Scientist: This site on the rosid 3-oxoacyl-[acyl-carrier-protein] reductase mixes greasy side chains with polar groups, so a 77-residue minibinder must displace water while replacing the hydrogen bonds that water provides.

The target is: MASQVSDHLEPWHDLNEKVVMVTGASSGLGREFCLDLAKAGCRIVAAARRVDRLKSLCDEINKPGMVGSPDSVRAVAVELDVCADAATIEISVQKAWEAFGRVDALVNNAGIRGSVKSPLEMSEEEWNRVMKTNLTGCWLVAKYVCIRMRDAKQGGSVINISSTGGLNRGHLPGGVAYASSKAGLNAMTKVISLSFANFSVVLY

The starting binder is: SEAKKKKHKKQLKKMKKEADKIDDDDYDEKRKFLRRLLRLLIDMGSSVDDFTIKLGNIEVTINKNENGELIAITITL

Co-folded model of the target and the binder:
Amino acid sequence: MASQVSDHLEPWHDLNEKVVMVTGASSGLGREFCLDLAKAGCRIVAAARRVDRLKSLCDEINKPGMVGSPDSVRAVAVELDVCADAATIEISVQKAWEAFGRVDALVNNAGIRGSVKSPLEMSEEEWNRVMKTNLTGCWLVAKYVCIRMRDAKQGGSVINISSTGGLNRGHLPGGVAYASSKAGLNAMTKVISLSFANFSVVLY
Amino acid sequence: SEAKKKKHKKQLKKMKKEADKIDDDDYDEKRKFLRRLLRLLIDMGSSVDDFTIKLGNIEVTINKNENGELIAITITL
Repeated sequence: MASQVSDHLEPWHDLNEKVVMVTGASSGLGREFCLDLAKAGCRIVAAARRVDRLKSLCDEINKPGMVGSPDSVRAVAVELDVCADAATIEISVQKAWEAFGRVDALVNNAGIRGSVKSPLEMSEEEWNRVMKTNLTGCWLVAKYVCIRMRDAKQGGSVINISSTGGLNRGHLPGGVAYASSKAGLNAMTKVISLSFANFSVVLY
Repeated sequence: SEAKKKKHKKQLKKMKKEADKIDDDDYDEKRKFLRRLLRLLIDMGSSVDDFTIKLGNIEVTINKNENGELIAITITL
């Protein structure tokens, strides 16, 4: 089948006034998401470690005459290291929330593959690095965004990008830490959705 | 609105059919599909039902809280 997907102006893709936070936004798939969602009318909170790359991305989105946007700030850069401690991540999420006063959707895209080694040869240090990036950091970002959504009584979406292996040519399979982090992320996603419900009962 | 929910359901069914036709090794089409899917999921917000859609090694699982206020989605690539 030839491609039937358009990058432009489909009526059901008009996301005007949605605020989307994207982690791992400075390159690759995360950068693509930011550019595409901005074209669809979203306001973007671009989050990653490399603030210089984020500012370049945001400058591109914020240029006058960007299709689908009025002349206004459409993208804000926020420094976010998903490997940082919980307090540091909480501060980054607070800044992300304050950029536009809300977050309607979180796209948890930050992650690393790590080295490809036999399970019997992988070091604990490499395991911990992969798990901290792909699972713990993803959980902490989602946790703090969801707390803000709950406290603002707004709801929202958390979208976890579990793996990128099938989208990049030449990508090698991940090792045991990568695979385990993916499985954990899938499980975490289910539990987060269940836990949010009971805190919203008084929204009426 | 109920009209918007009906429109989204029709769009999702169409995307599911499109997903079934993308070759597993056509990475450019998978990336384009993923961008379209992400736009739709963000637009739908709480109006989506729980489901799983699969495109080769891309799997989307949607979990909603009891009140439909939080949508937690996993896209497995």

Colleague: These structures and binding effects are model predictions, and experiments might show otherwise. Each step mutates the parent sequence, meaning the best design so far.

Scientist: What comes of N to G at position 57, K to V at 64 and I to V at 71?

Colleague: Predicted affinity is about the same, so the parent sequence stays. Binder positions 57 and 64 give up only glancing contacts. In the third strand, V71 keeps backbone pairing with target G156, though not V158.

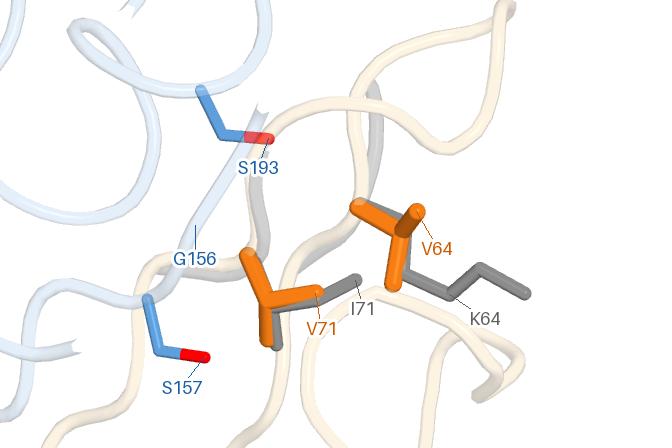
I to V at 71 and K to V at 64, with old side chains gray, new ones orange, and target G156, S157 and S193 blue. These views use one predicted model apiece and draw its polar contacts as dashes; only those that persist from model to model count as bonds in the text.

Scientist: And L to A at position 40 with L to I at 70?

Colleague: Predicted binding hardly moves, and neither is kept. The binder's smaller A40 still reaches target W12. Its I70 stays against target C146 and F196 while trading S157 and I192 for M149, apparently an even exchange.

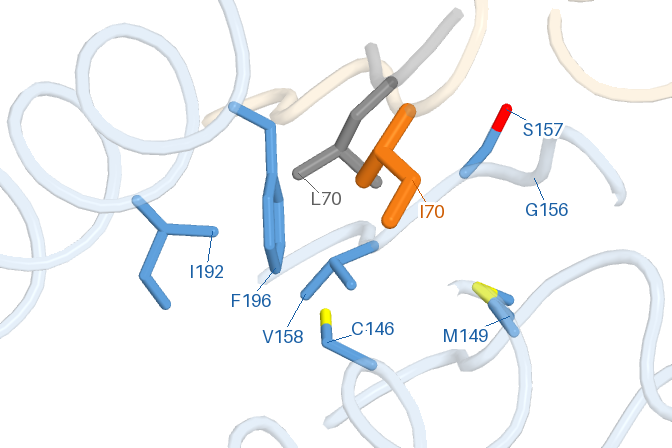
L to I at 70, near target C146, M149, I192 and F196.

Scientist: What about E to Y at position 18 and I to S at 75?

Colleague: It is a comparable predicted binder, leaving the parent sequence in place. Binder position 75 loses its packing with target I159 and I161 and its backbone bonds. The pose shifts, and new first-helix contacts, including Y18 against target V5, may compensate.

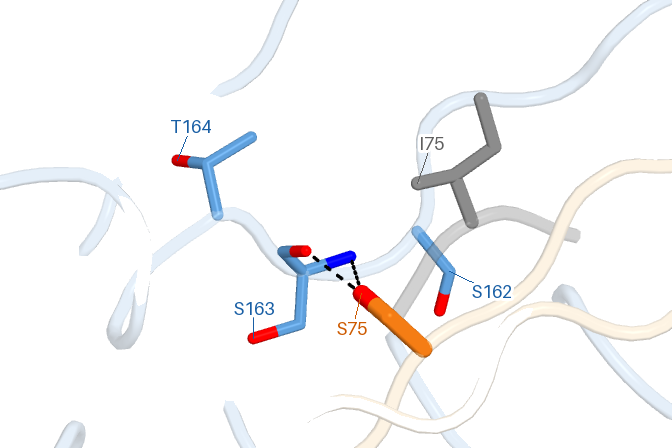
I to S at 75 near target S162, S163 and T164, with the old binder laid onto the new pose.

Scientist: Next is R to Y at position 39 with L to G at 40.

Colleague: Predicted affinity decreases sharply, and both are dropped. In the parent sequence's second helix, R39 forms a salt bridge with target D36 and L40 touches target W12. The mutant has no reliable pose, so lost charge pairing and a helix loosened by glycine are only possibilities.

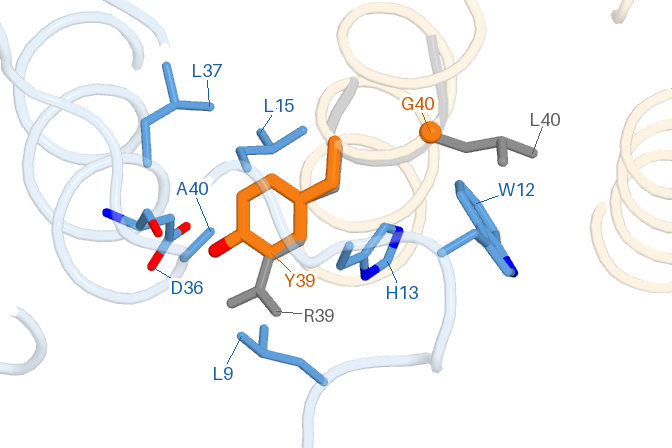
R to Y at 39 and L to G at 40, with target W12, L15 and D36.

Scientist: How about K to P at position 7, L to I at 34 and R to H at 39?

Colleague: This is a far poorer predicted binder, also discarded. Binder H39 touches target D36 without the salt bridge, as suits a shorter, mostly neutral side chain. But I34 also loses target L29, and proline may disturb the first helix, so the cause is not isolated.

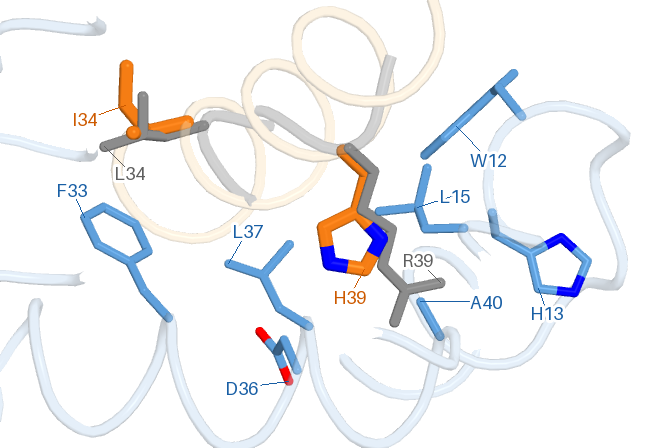
R to H at 39 and L to I at 34, near target F33, D36 and L37.

Scientist: What follows from L to K at position 34 and D to I at 43?

Colleague: The pair is expected to reduce affinity greatly and is not kept. Binder L34 lies against target L29 and F33, whereas lysine only grazes F33. The pose shifts, and although I43 adds target W12, a charge beside that greasy patch may be costly.

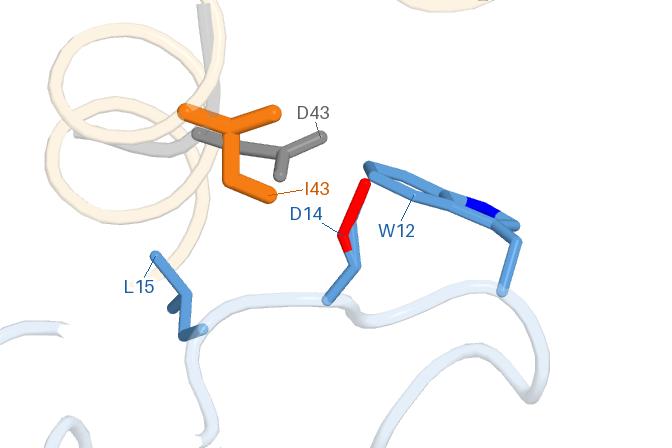
D to I at 43, beside target W12, D14 and L15.

Scientist: And K to P at position 30, E to Y at 66 and N to E at 67?

Colleague: Predicted affinity stays level, so none is carried forward. Binder position 30 loses target L167, and loop positions 66 and 67 lose faint contacts with target A197 and S200. These seem dispensable here.

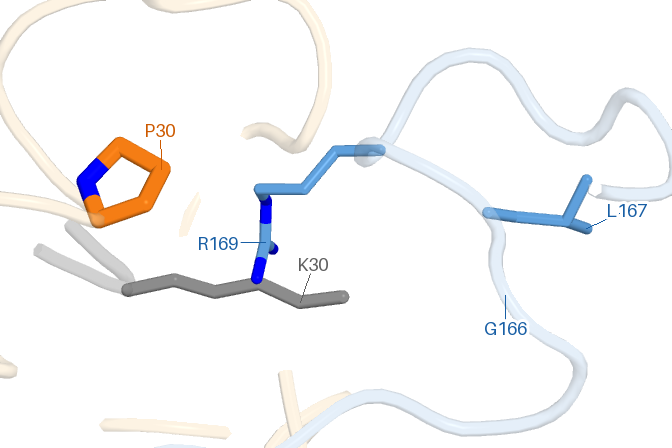
K to P at 30, near target G166, L167 and R169.

Scientist: What of L to H at position 34 with R to K at 35?

Colleague: It is predicted to bind about equally well, and the parent sequence stands. Binder K35 preserves the salt bridge to target E32. The pose shifts and H34 only brushes target F33, so leucine's packing is not essential; mostly neutral histidine may be easier to accommodate there than lysine.

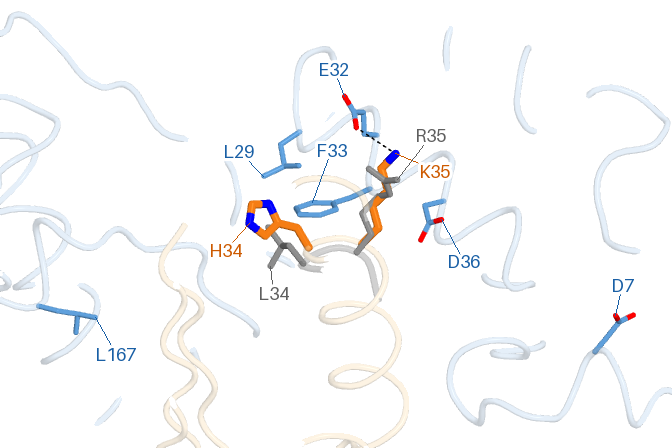
R to K at 35 and L to H at 34, with target L29, E32, F33 and D36.

Scientist: Now Q to E at position 11 and N to Y at 63?

Colleague: Predicted affinity increases, and both join the parent sequence. Binder E11 reaches target W12, where glutamine has no lasting contact. In the second strand, Y63 keeps target K190 and adds T189, plausibly because its ring covers more surface. Either mutation could be responsible.

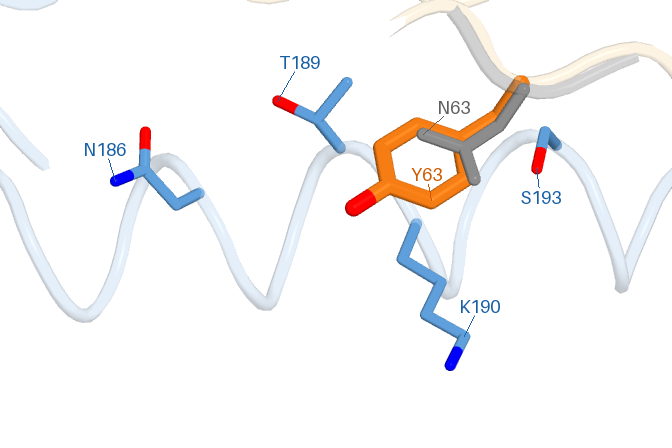
N to Y at 63, beside target T189 and K190.

Scientist: What does N to S at position 65 do alone?

Colleague: It gives a better predicted binder and is kept. Asparagine in this binder loop rests against target A197, while serine only skims S193, F196 and A197. A smaller residue may fit more easily, but the contacts do not explain the gain.

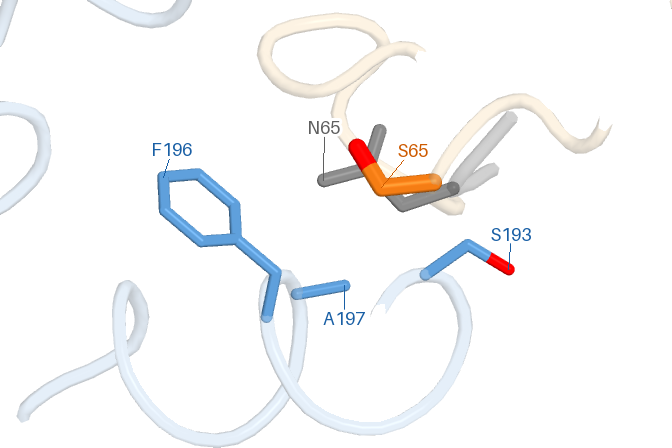
N to S at 65, near target S193, F196 and A197.

Scientist: Then Y to D at position 27 and L to F at 77?

Colleague: Together they are expected to enhance affinity, and both carry forward. The binder's terminal F77 adds target L29 and I161, plus backbone bonds to S162 and T164, suggesting that the larger ring anchors the strand's end. Binder D27 covers less of the target loop than tyrosine but hydrogen-bonds to its N168 backbone, so it may contribute too.

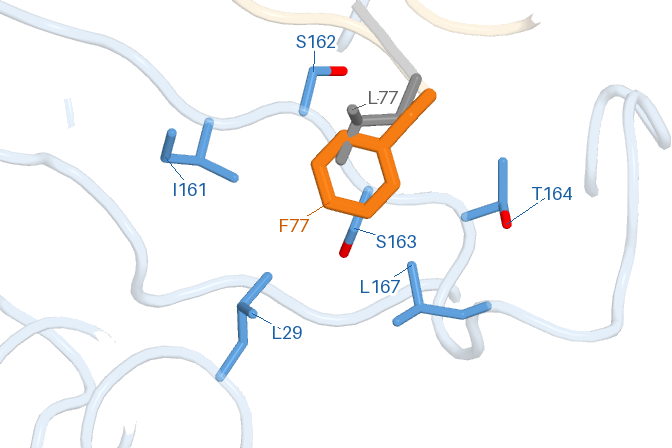
L to F at 77, among target L29, I161, S163 and L167.

Scientist: What about E to K at position 69, I to A at 71 and A to V at 72?

Colleague: This design is predicted to bind better and becomes the parent sequence. Binder A72 touches only target T189, whereas valine also reaches V158, I192 and S193, perhaps filling spare room. Binder K69 and A71 keep their backbone bonds, which need no particular side chain. The step does not separate their contributions.

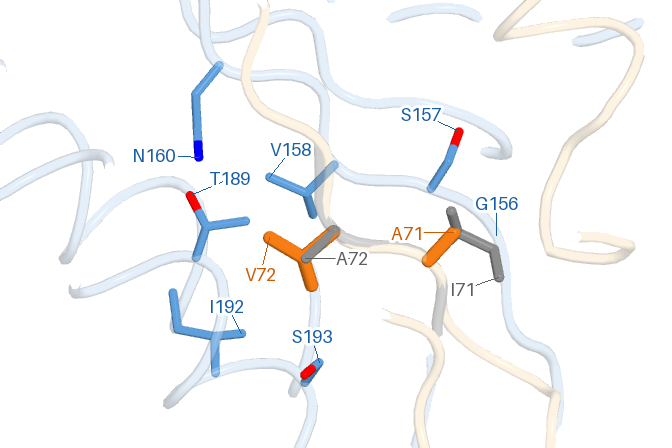
A to V at 72 and I to A at 71, with target G156, V158, T189 and I192.

Scientist: And R to M at position 39, T to V at 74 and I to T at 75?

Colleague: Predicted affinity decreases steeply, so all are dropped. Binder M39 still nestles against the target but lacks arginine's salt bridges to target D7 and D36. V74 loses the hydrogen bond to target T189, and T75 keeps its backbone pairing but leaves target I159. Lost charge is a likely contributor, given the other replacements at 39.

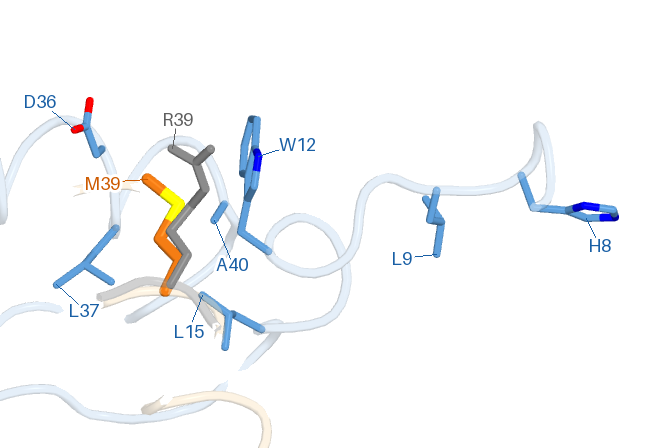
R to M at 39, near target W12, L15 and D36.

Scientist: How do K to F at position 7 and D to E at 28 fare?

Colleague: Expected affinity is essentially unchanged, and the parent sequence stays. Either residue at binder position 7 touches target W12, and neither acid at 28 makes a lasting contact. Hydrogen bonds to target H13 and S3 disappear without evident cost.

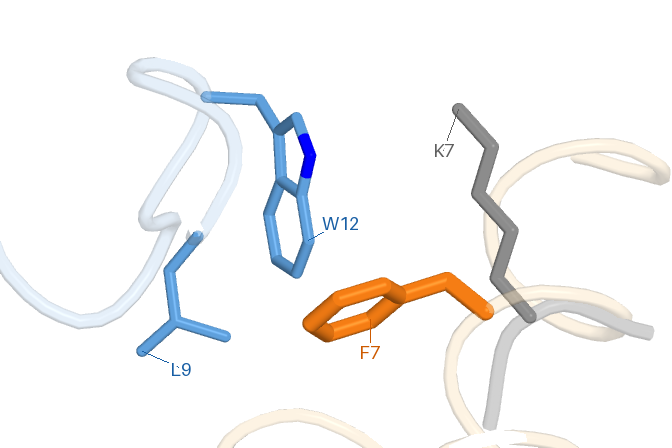
K to F at 7, beside target L9 and W12.

Scientist: What of K to M at position 14, K to E at 32 and L to I at 40?

Colleague: That is predicted to bind worse and is set aside. Binder position 14 loses its salt bridge to target E10, position 32 loses target S3, V5 and D7, and position 40 loses a faint touch on H13. Removing positive charge near this acidic stretch plausibly weakens attraction.

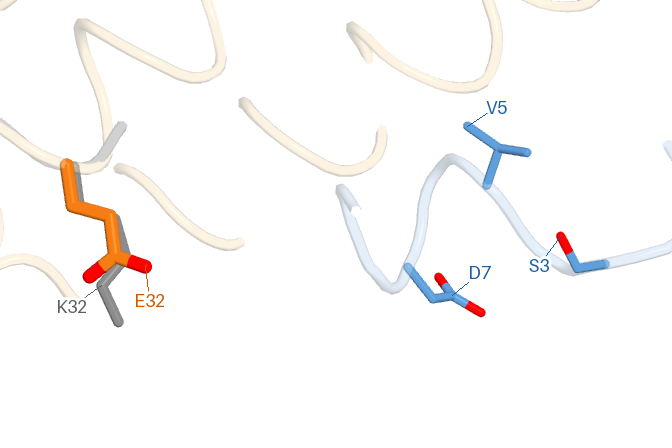
K to E at 32, near target S3, V5 and D7.

Scientist: And K to F at position 7 with T to N at 61?

Colleague: Predicted binding is much the same, so neither is adopted. Here binder F7 has no stable partner, and N61 merely grazes target N186 and T189, offering little new interface.

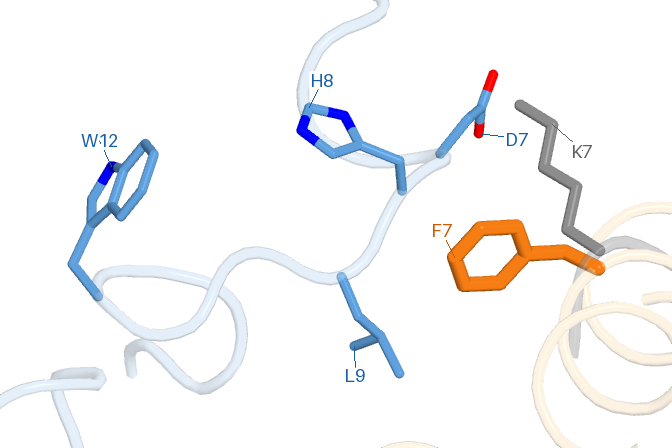
K to F at 7, with target D7, H8, L9 and W12.

Scientist: What happens with E to L at position 29, R to W at 35 and F to Q at 77?

Colleague: The result is a much poorer predicted binder, and the parent sequence remains. Binder Q77 loses phenylalanine's hydrophobic contacts and backbone bonds. W35 lies along the target helix but cannot form salt bridges with its E32 and D36, and binder position 29 loses its hydrogen bonds. Several losses may add up.

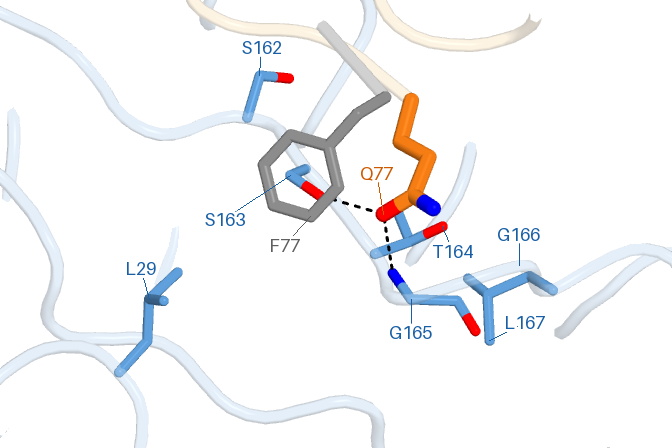
F to Q at 77, near target L29, S162, T164 and L167.

Scientist: Which design is best overall?

Colleague: The one carrying E11, D27, Y63, S65, K69, A71, V72 and F77, which is predicted to bind far better than the start.

Its sequence is: SEAKKKKHKKELKKMKKEADKIDDDDDDEKRKFLRRLLRLLIDMGSSVDDFTIKLGNIEVTIYKSENGKLAVITITF

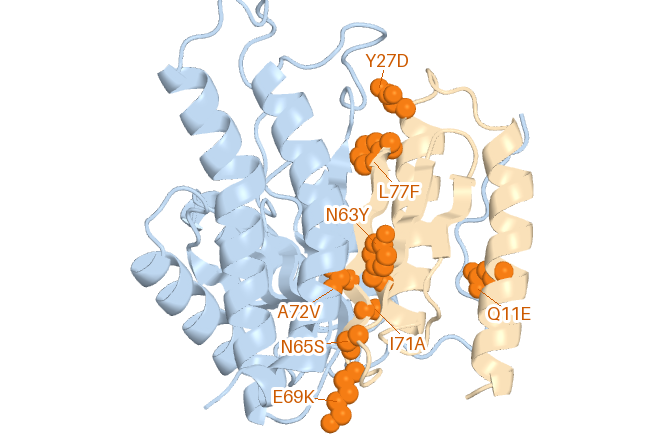
The final complex, with the target pale blue, the binder pale orange and side chains that differ from the start as orange spheres.

Scientist: So what does this target want from a binder?

Colleague: The predictions favor a binder strand, positions 69 to 77, pairing with the target backbone from G156 to T164. They favor hydrophobic side chains along it, notably at 70, 72 and 77, with tyrosine at 63 and serine at 65 nearby. On the binder's second helix, L38 and I42 cover hydrophobic surface, while positive residues at 31, 35 and 39 meet target E32, D36 and D7.

The predictions disfavor designs that replace the binder's R39, remove its lysines at 14 and 32, or put lysine at 34 or glutamine at 77. Each of those warnings comes from combined mutations, so the individual effects remain inferences.